The binder covered a surface of a Streptomyces anti-sigma factor antagonist made of helices and neighbouring loops. The helices presented leucines and arginines, and the loops a phenylalanine and several acidic side chains.

Target sequence: MSTNDEQGWLRVTQTCRSGVTVITVRGEIDHDTAGPLRLALSAAGDEAVPRVVVDLSGVTFMDSSGLNTFLTAYARFSEAGGWLRLAGPQGSPLRTLRLLGMATVLRCSATVDEALAE

Starting sequence of the 83-residue minibinder: SPPVGIFFVVNPDKKEELKKDLREFIKDYRAWIERRGKPKPKKTKERIDLVKAELRKGGLDDFIKELNDEDFAILYPLFYPQQ

All structures and binding effects were computed with a model, not measured.

At the start, the binder's first helix supplied most of the interface. Its Leu22 and Phe25 rested on target Leu99, while Asp21 and Asp28 formed salt bridges with target Arg98 and Arg95, respectively. Further along the binder, Arg35, Arg36 and Lys38 met an acidic patch formed by target Glu28, Asp30 and Asp32. Each candidate was made from, and compared with, the parent sequence, meaning the best binder up to that point.

Tyrosine in place of Phe7 left predicted affinity about the same. In this binder loop, phenylalanine had packed against target Met102, whereas tyrosine only grazed that residue and target Ala103. The packing apparently contributed little, and the parent sequence was kept.

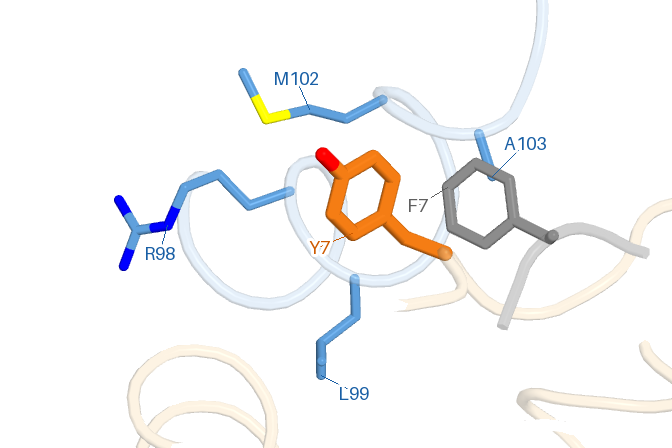
Tyrosine (orange) in place of Phe7 (gray), with target Arg98, Leu99, Met102 and Ala103 in blue and the old binder laid onto the new pose. The close-ups each come from a single predicted structure, whose polar contacts are dashed; some don't hold up in repeat predictions, and the text doesn't count them.

Arginine in place of Lys38 gave a comparable predicted binder and was not adopted. The loop lysine had bridged target Asp30 and Asp32, and arginine held only the latter. The pose shifted and binder Arg36 picked up both aspartates, which may have compensated.

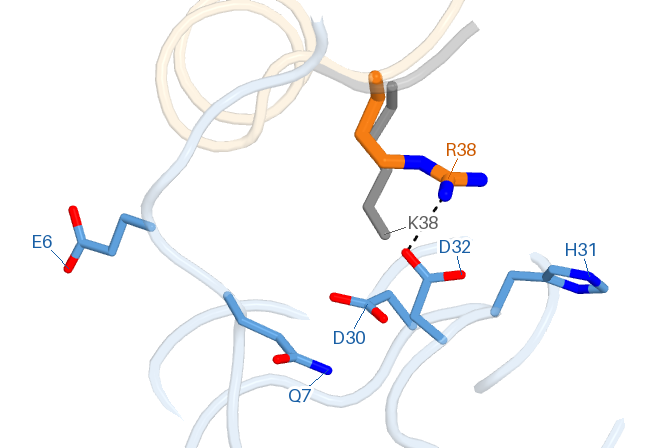
Arginine in place of Lys38, with target Asp30, His31 and Asp32.

With lysine in place of Arg56, predicted affinity was lower, and the candidate was dropped. The arginine, in the binder's second helix, had made no consistent contact with the target, yet the variant could not be placed reliably. The contacts did not explain this loss.

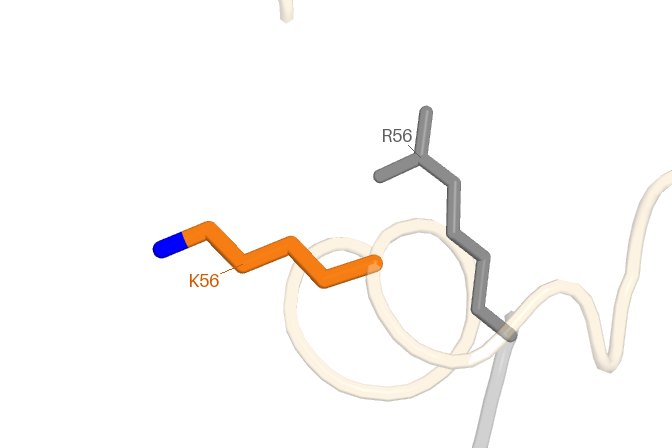
Lysine in place of Arg56, laid onto the earlier pose, with no target residue close enough to draw.

Tyrosine in place of Gln83 made no clear difference to predicted affinity. The binder's terminal residue, previously without a steady partner, now lay against target Asn68, but binder Asp28 lost its hydrogen bond to target Ser92. Gain and loss may have cancelled, and the parent sequence stood.

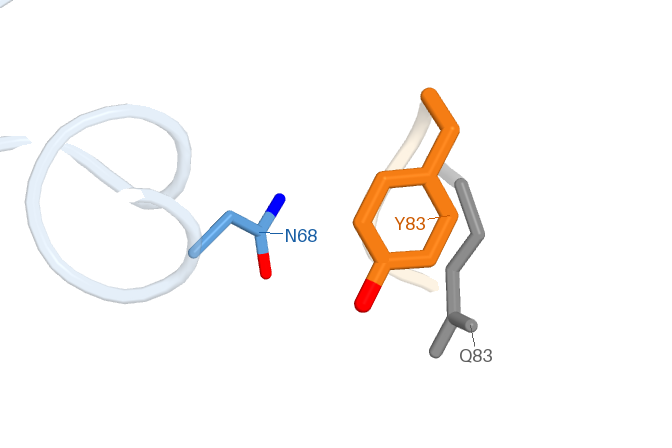
Tyrosine in place of Gln83 beside target Asn68, with the old binder laid onto the new pose.

Glutamate in place of Phe7 produced a similar predicted binder and was set aside. Packing on target Met102 gave way to a faint contact with target Ala103. Tolerance of even a charged side chain suggested that the ring was dispensable.

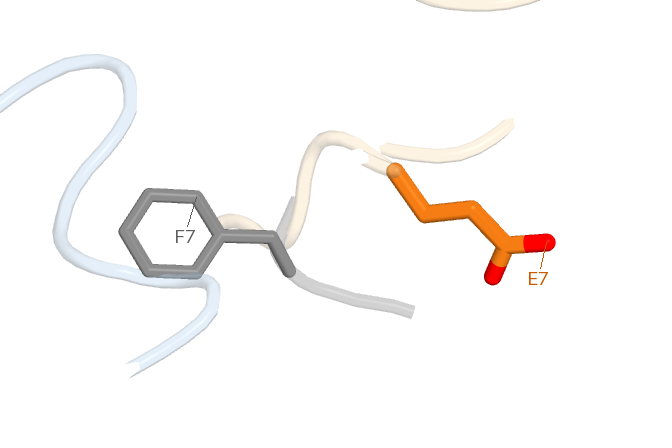
Glutamate in place of Phe7, with the old binder laid onto the new pose and no target residue within drawing range.

For proline in place of Gln82, predicted affinity was essentially unchanged. The loop glutamine had brushed target Asn68, and in a shifted pose the proline's backbone hydrogen-bonded to it. The new bond brought no evident benefit, so glutamine stayed.

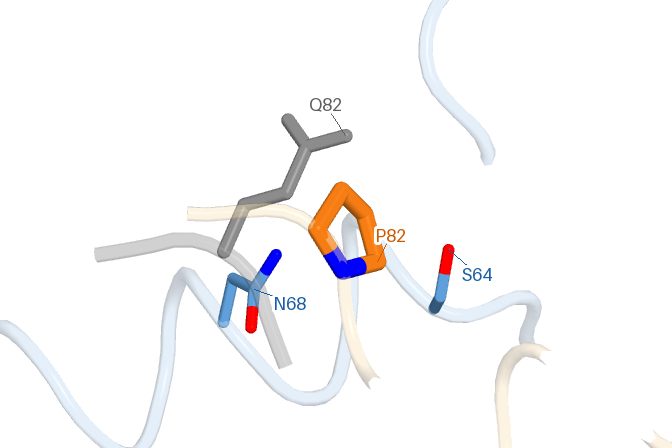
Proline in place of Gln82, with target Ser64 and Asn68.

Valine in place of Trp32 made a far better predicted binder. From the first helix, tryptophan had hydrogen-bonded to target Asp30 and packed against target Asp30, Phe61 and Asp63. Valine kept only the phenylalanine contact, and the pose shifted. Binder Phe25 moved off target Leu99 and onto target Phe61 and Asp63, while binder Asp28 traded its hydrogen bond to target Ser92 for packing on target Phe61. Binder Arg36 also left target Gly8. The bulky indole had probably kept the helix from settling around the target's phenylalanine. This candidate became the parent sequence.

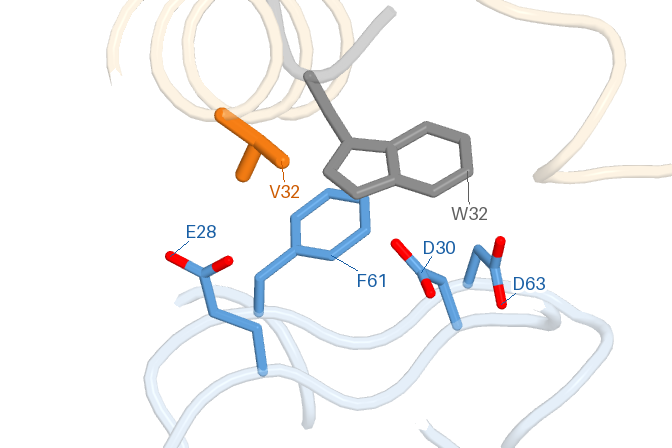
Valine in place of Trp32, with target Glu28, Asp30, Phe61 and Asp63.

Lysine in place of Asp21, together with threonine in place of Pro81, sharply lowered predicted affinity. Binder position 21 still touched target Leu99 but lost its salt bridge to target Arg98 and its packing on target Arg95. In the binder's tail, threonine kept proline's contact with target Asn68 but not with target Ser64, and Gln82 lost a backbone hydrogen bond to target Ser65. A positive charge facing two arginines was a plausible cause, although the substitutions were not tested apart. Neither was kept.

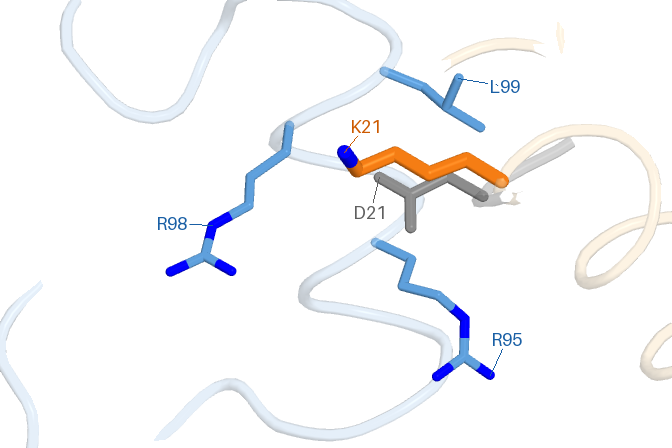
Lysine in place of Asp21, with target Arg95, Arg98 and Leu99.

With threonine in place of Leu18, predicted affinity was higher. The first-helix leucine had packed against target Leu99, which the smaller threonine scarcely reached, while binder Ile6 gained a contact with target Leu71. Less bulk here may have let the binder's N-terminal loop fit more closely. The substitution was carried forward.

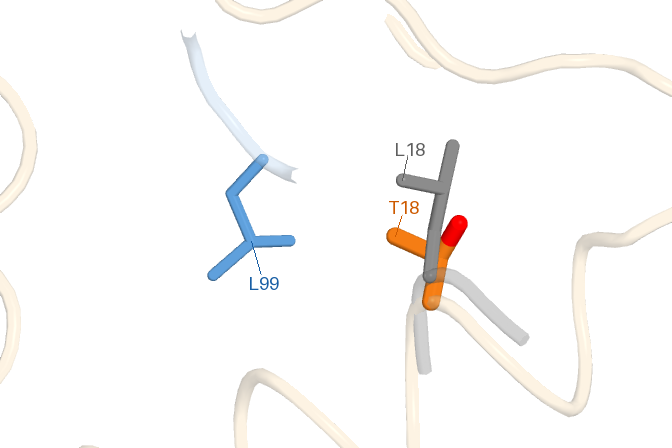
Threonine in place of Leu18, beside target Leu99.

A candidate with lysine in place of Leu22 and threonine in place of Val32 was a far poorer predicted binder and was discarded. The two helix residues had covered target Leu99 and Phe61, respectively, and without them no dependable pose emerged. Both substitutions added polarity at hydrophobic contacts, so either could have been responsible.

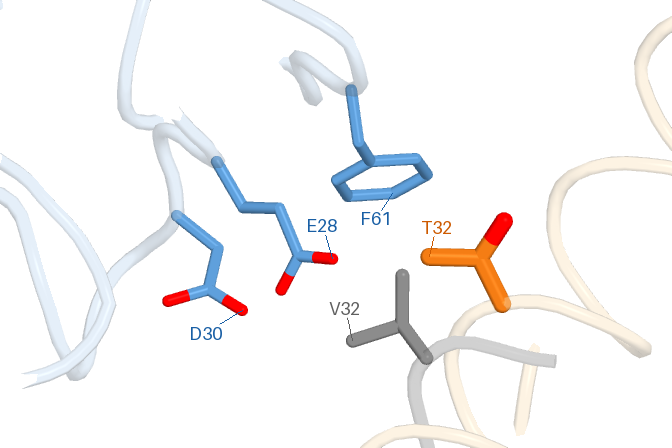
Threonine in place of Val32, laid onto the earlier pose, with target Glu28, Asp30 and Phe61.

Proline in place of Phe7, combined with leucine in place of Phe8, raised predicted affinity. The contacts of these loop positions were unchanged, with the first skimming target Leu99 and Leu100 and the second resting on target Leu99. Nearby, binder Val9 gained packing on target Leu100, and binder Ile6 left target Asn68 and Leu71. A stiffer, slimmer loop may have sat better on the leucines, but neither substitution could be credited alone. Both entered the parent sequence.

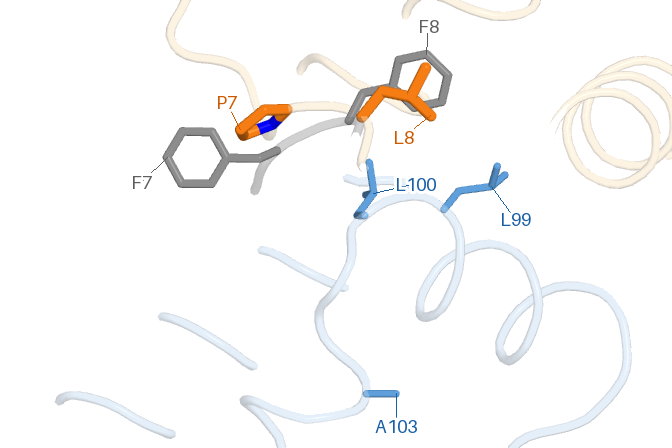
Proline in place of Phe7 and leucine in place of Phe8, with target Leu99, Leu100 and Ala103.

Tyrosine in place of Gln82 left predicted affinity roughly level. Glutamine had lain against target His31 and made backbone hydrogen bonds to it and to target Ser65. Tyrosine bonded to target Asn68 instead, while binder Pro81 gained a backbone bond to target Ser65. The exchange seemed even and was not retained.

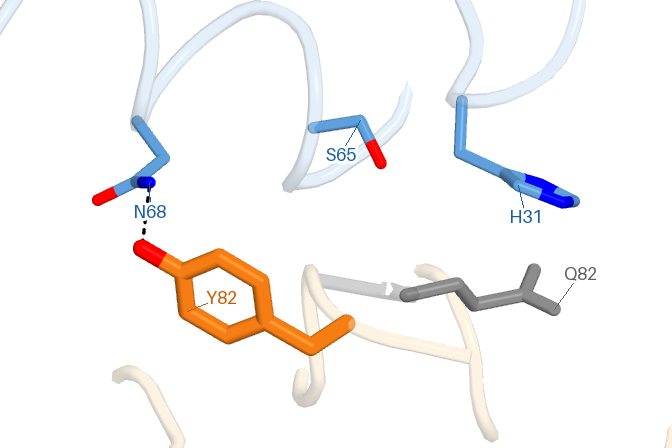
Tyrosine in place of Gln82, with target His31, Ser65 and Asn68.

Phenylalanine in place of Leu8 and arginine in place of Val9 yielded a poorer predicted binder. Binder position 8 stayed on target Leu99. Valine had formed a backbone-to-backbone hydrogen bond with that leucine and nestled against target Leu100 and Gly101, whereas arginine only grazed target Leu99. Binder Ile6 gained a contact with target Ser64. The long, charged side chain probably fitted this close approach badly, though its effect was not isolated. The pair was dropped.

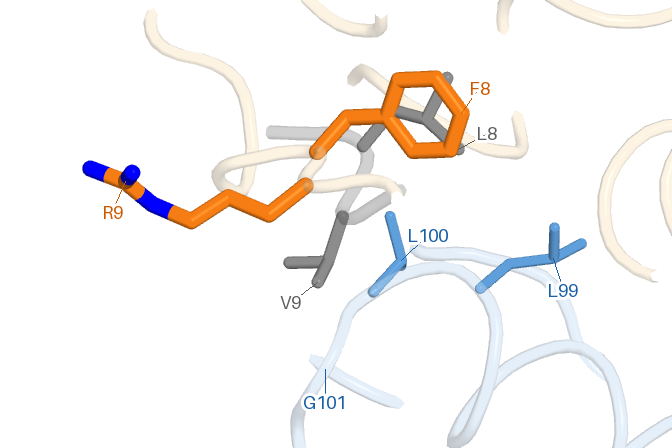
Phenylalanine in place of Leu8 and arginine in place of Val9, with target Leu99, Leu100 and Gly101.

With lysine in place of Leu22 and tyrosine in place of Phe79, predicted affinity was much lower. Lysine still lay on target Leu99, but position 79, in the binder's fourth helix, went from packing on target Leu100 to brushing target Ser64. Binder Ile6 and Val9 also lost target Leu100, and the valine's backbone bond to target Leu99 disappeared. Polar groups at either position may have disrupted the hydrophobic cluster around these leucines. The parent sequence was retained.

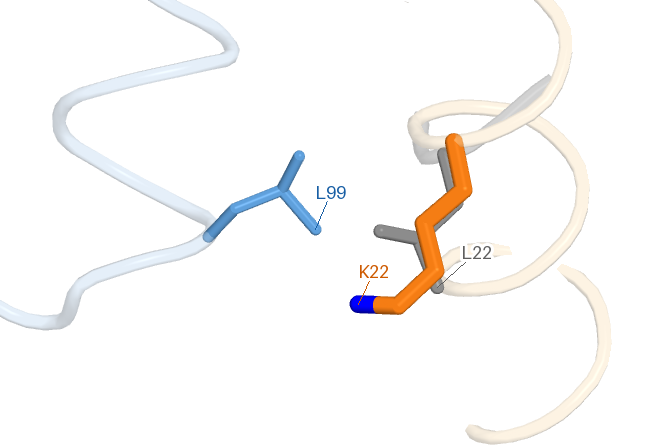
Lysine in place of Leu22, beside target Leu99.

Leucine in place of Ile6 gave about as good a predicted binder. It preserved the loop's packing on target Leu67 and Leu100 and added target Ser64. Either aliphatic shape appeared to serve, and isoleucine stayed.

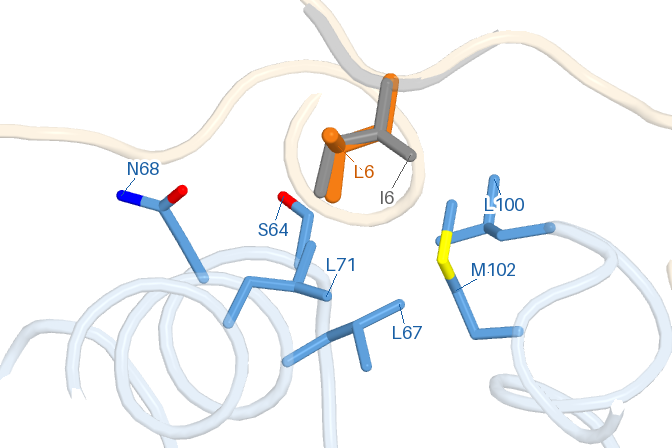
Leucine in place of Ile6, with target Ser64, Leu67, Leu71 and Leu100.

Tyrosine in place of Gln83, this time in the updated parent sequence, hardly moved predicted affinity. Glutamine had lightly touched target His31, and tyrosine added only a glancing contact with target Asn68. The chain end seemed peripheral, and the substitution was left out.

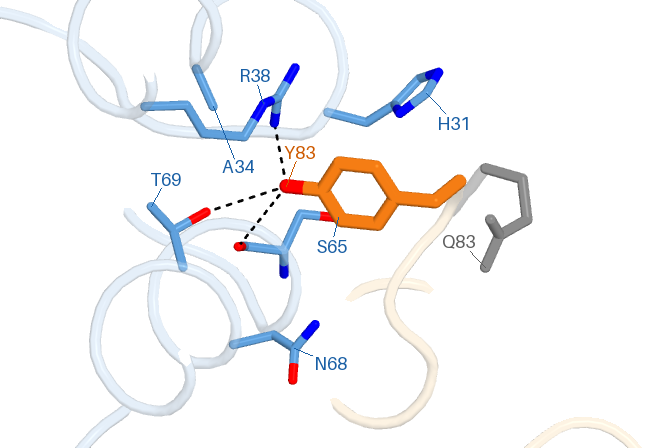
Tyrosine in place of Gln83, with target His31, Ser65 and Asn68.

Lysine in place of Phe25, paired with tyrosine in place of Arg35, made a far poorer predicted binder. In the first helix, phenylalanine had packed against target Phe61 and Asp63, while arginine had lain on target Trp9 and formed a salt bridge with target Glu28. The variant had no reliable pose and was rejected. Loss of the aromatic packing, the charge pair or both could have accounted for this.

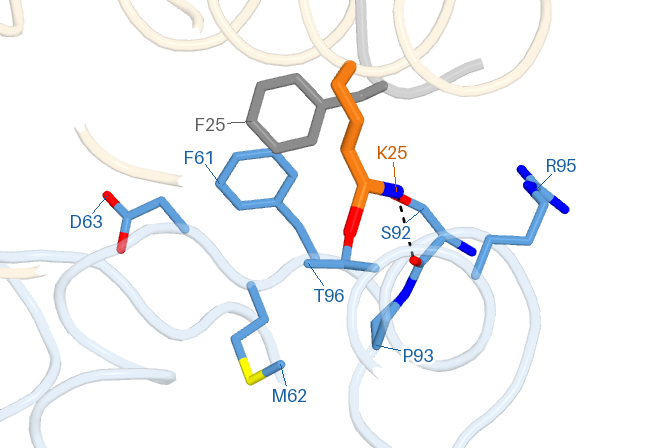
Lysine in place of Phe25, laid onto the earlier pose, with target Phe61, Asp63, Arg95 and Thr96.

The highest-ranked design of the series carried proline in place of Phe7, leucine in place of Phe8, threonine in place of Leu18 and valine in place of Trp32. It was a far better predicted binder than the start, and its interface was modelled with confidence.

Final sequence: SPPVGIPLVVNPDKKEETKKDLREFIKDYRAVIERRGKPKPKKTKERIDLVKAELRKGGLDDFIKELNDEDFAILYPLFYPQQ

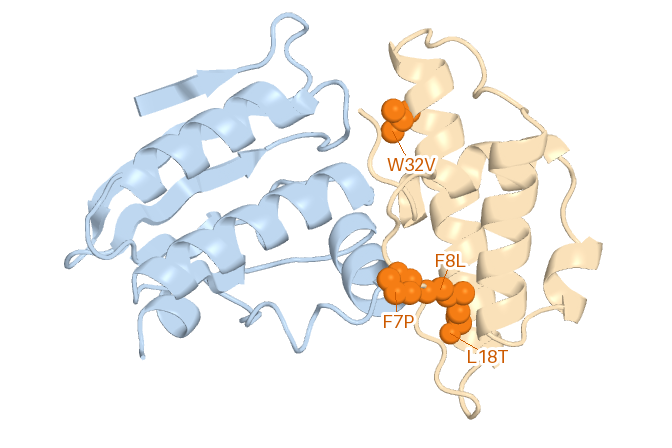
The whole final complex, with the target in pale blue, the binder in pale orange and side chains that differ from the start as orange spheres.

Overall, the predictions favored nonpolar cover for two patches on this target. Target Phe61 was met by binder Phe25, Tyr29 and Val32, and compact valine served far better than tryptophan at position 32. Target Leu99 and Leu100 were enclosed by binder Ile6, Leu8, Val9, Leu22, Leu78 and Phe79, with the smaller threonine preferred to leucine at nearby position 18.

Around those patches, the favored design matched charges. Acidic binder Asp21 and Asp28 faced target Arg98 and Arg95, and basic binder Arg35, Arg36 and Lys38 faced target Glu28, Asp30 and Asp32. The binder's C-terminal stretch added backbone hydrogen bonds to target His31, Ser64 and Ser65, while the side chains tried at positions 82 and 83 mattered little.

The predictions argued against tryptophan at binder position 32 and, for no visible reason, lysine at 56. Less certainly, since the evidence came from paired substitutions, they favored avoiding a charge reversal at 21, the loss of arginine at 35, and charged or more polar side chains at the hydrophobic positions 9, 22, 25, 32 and 79.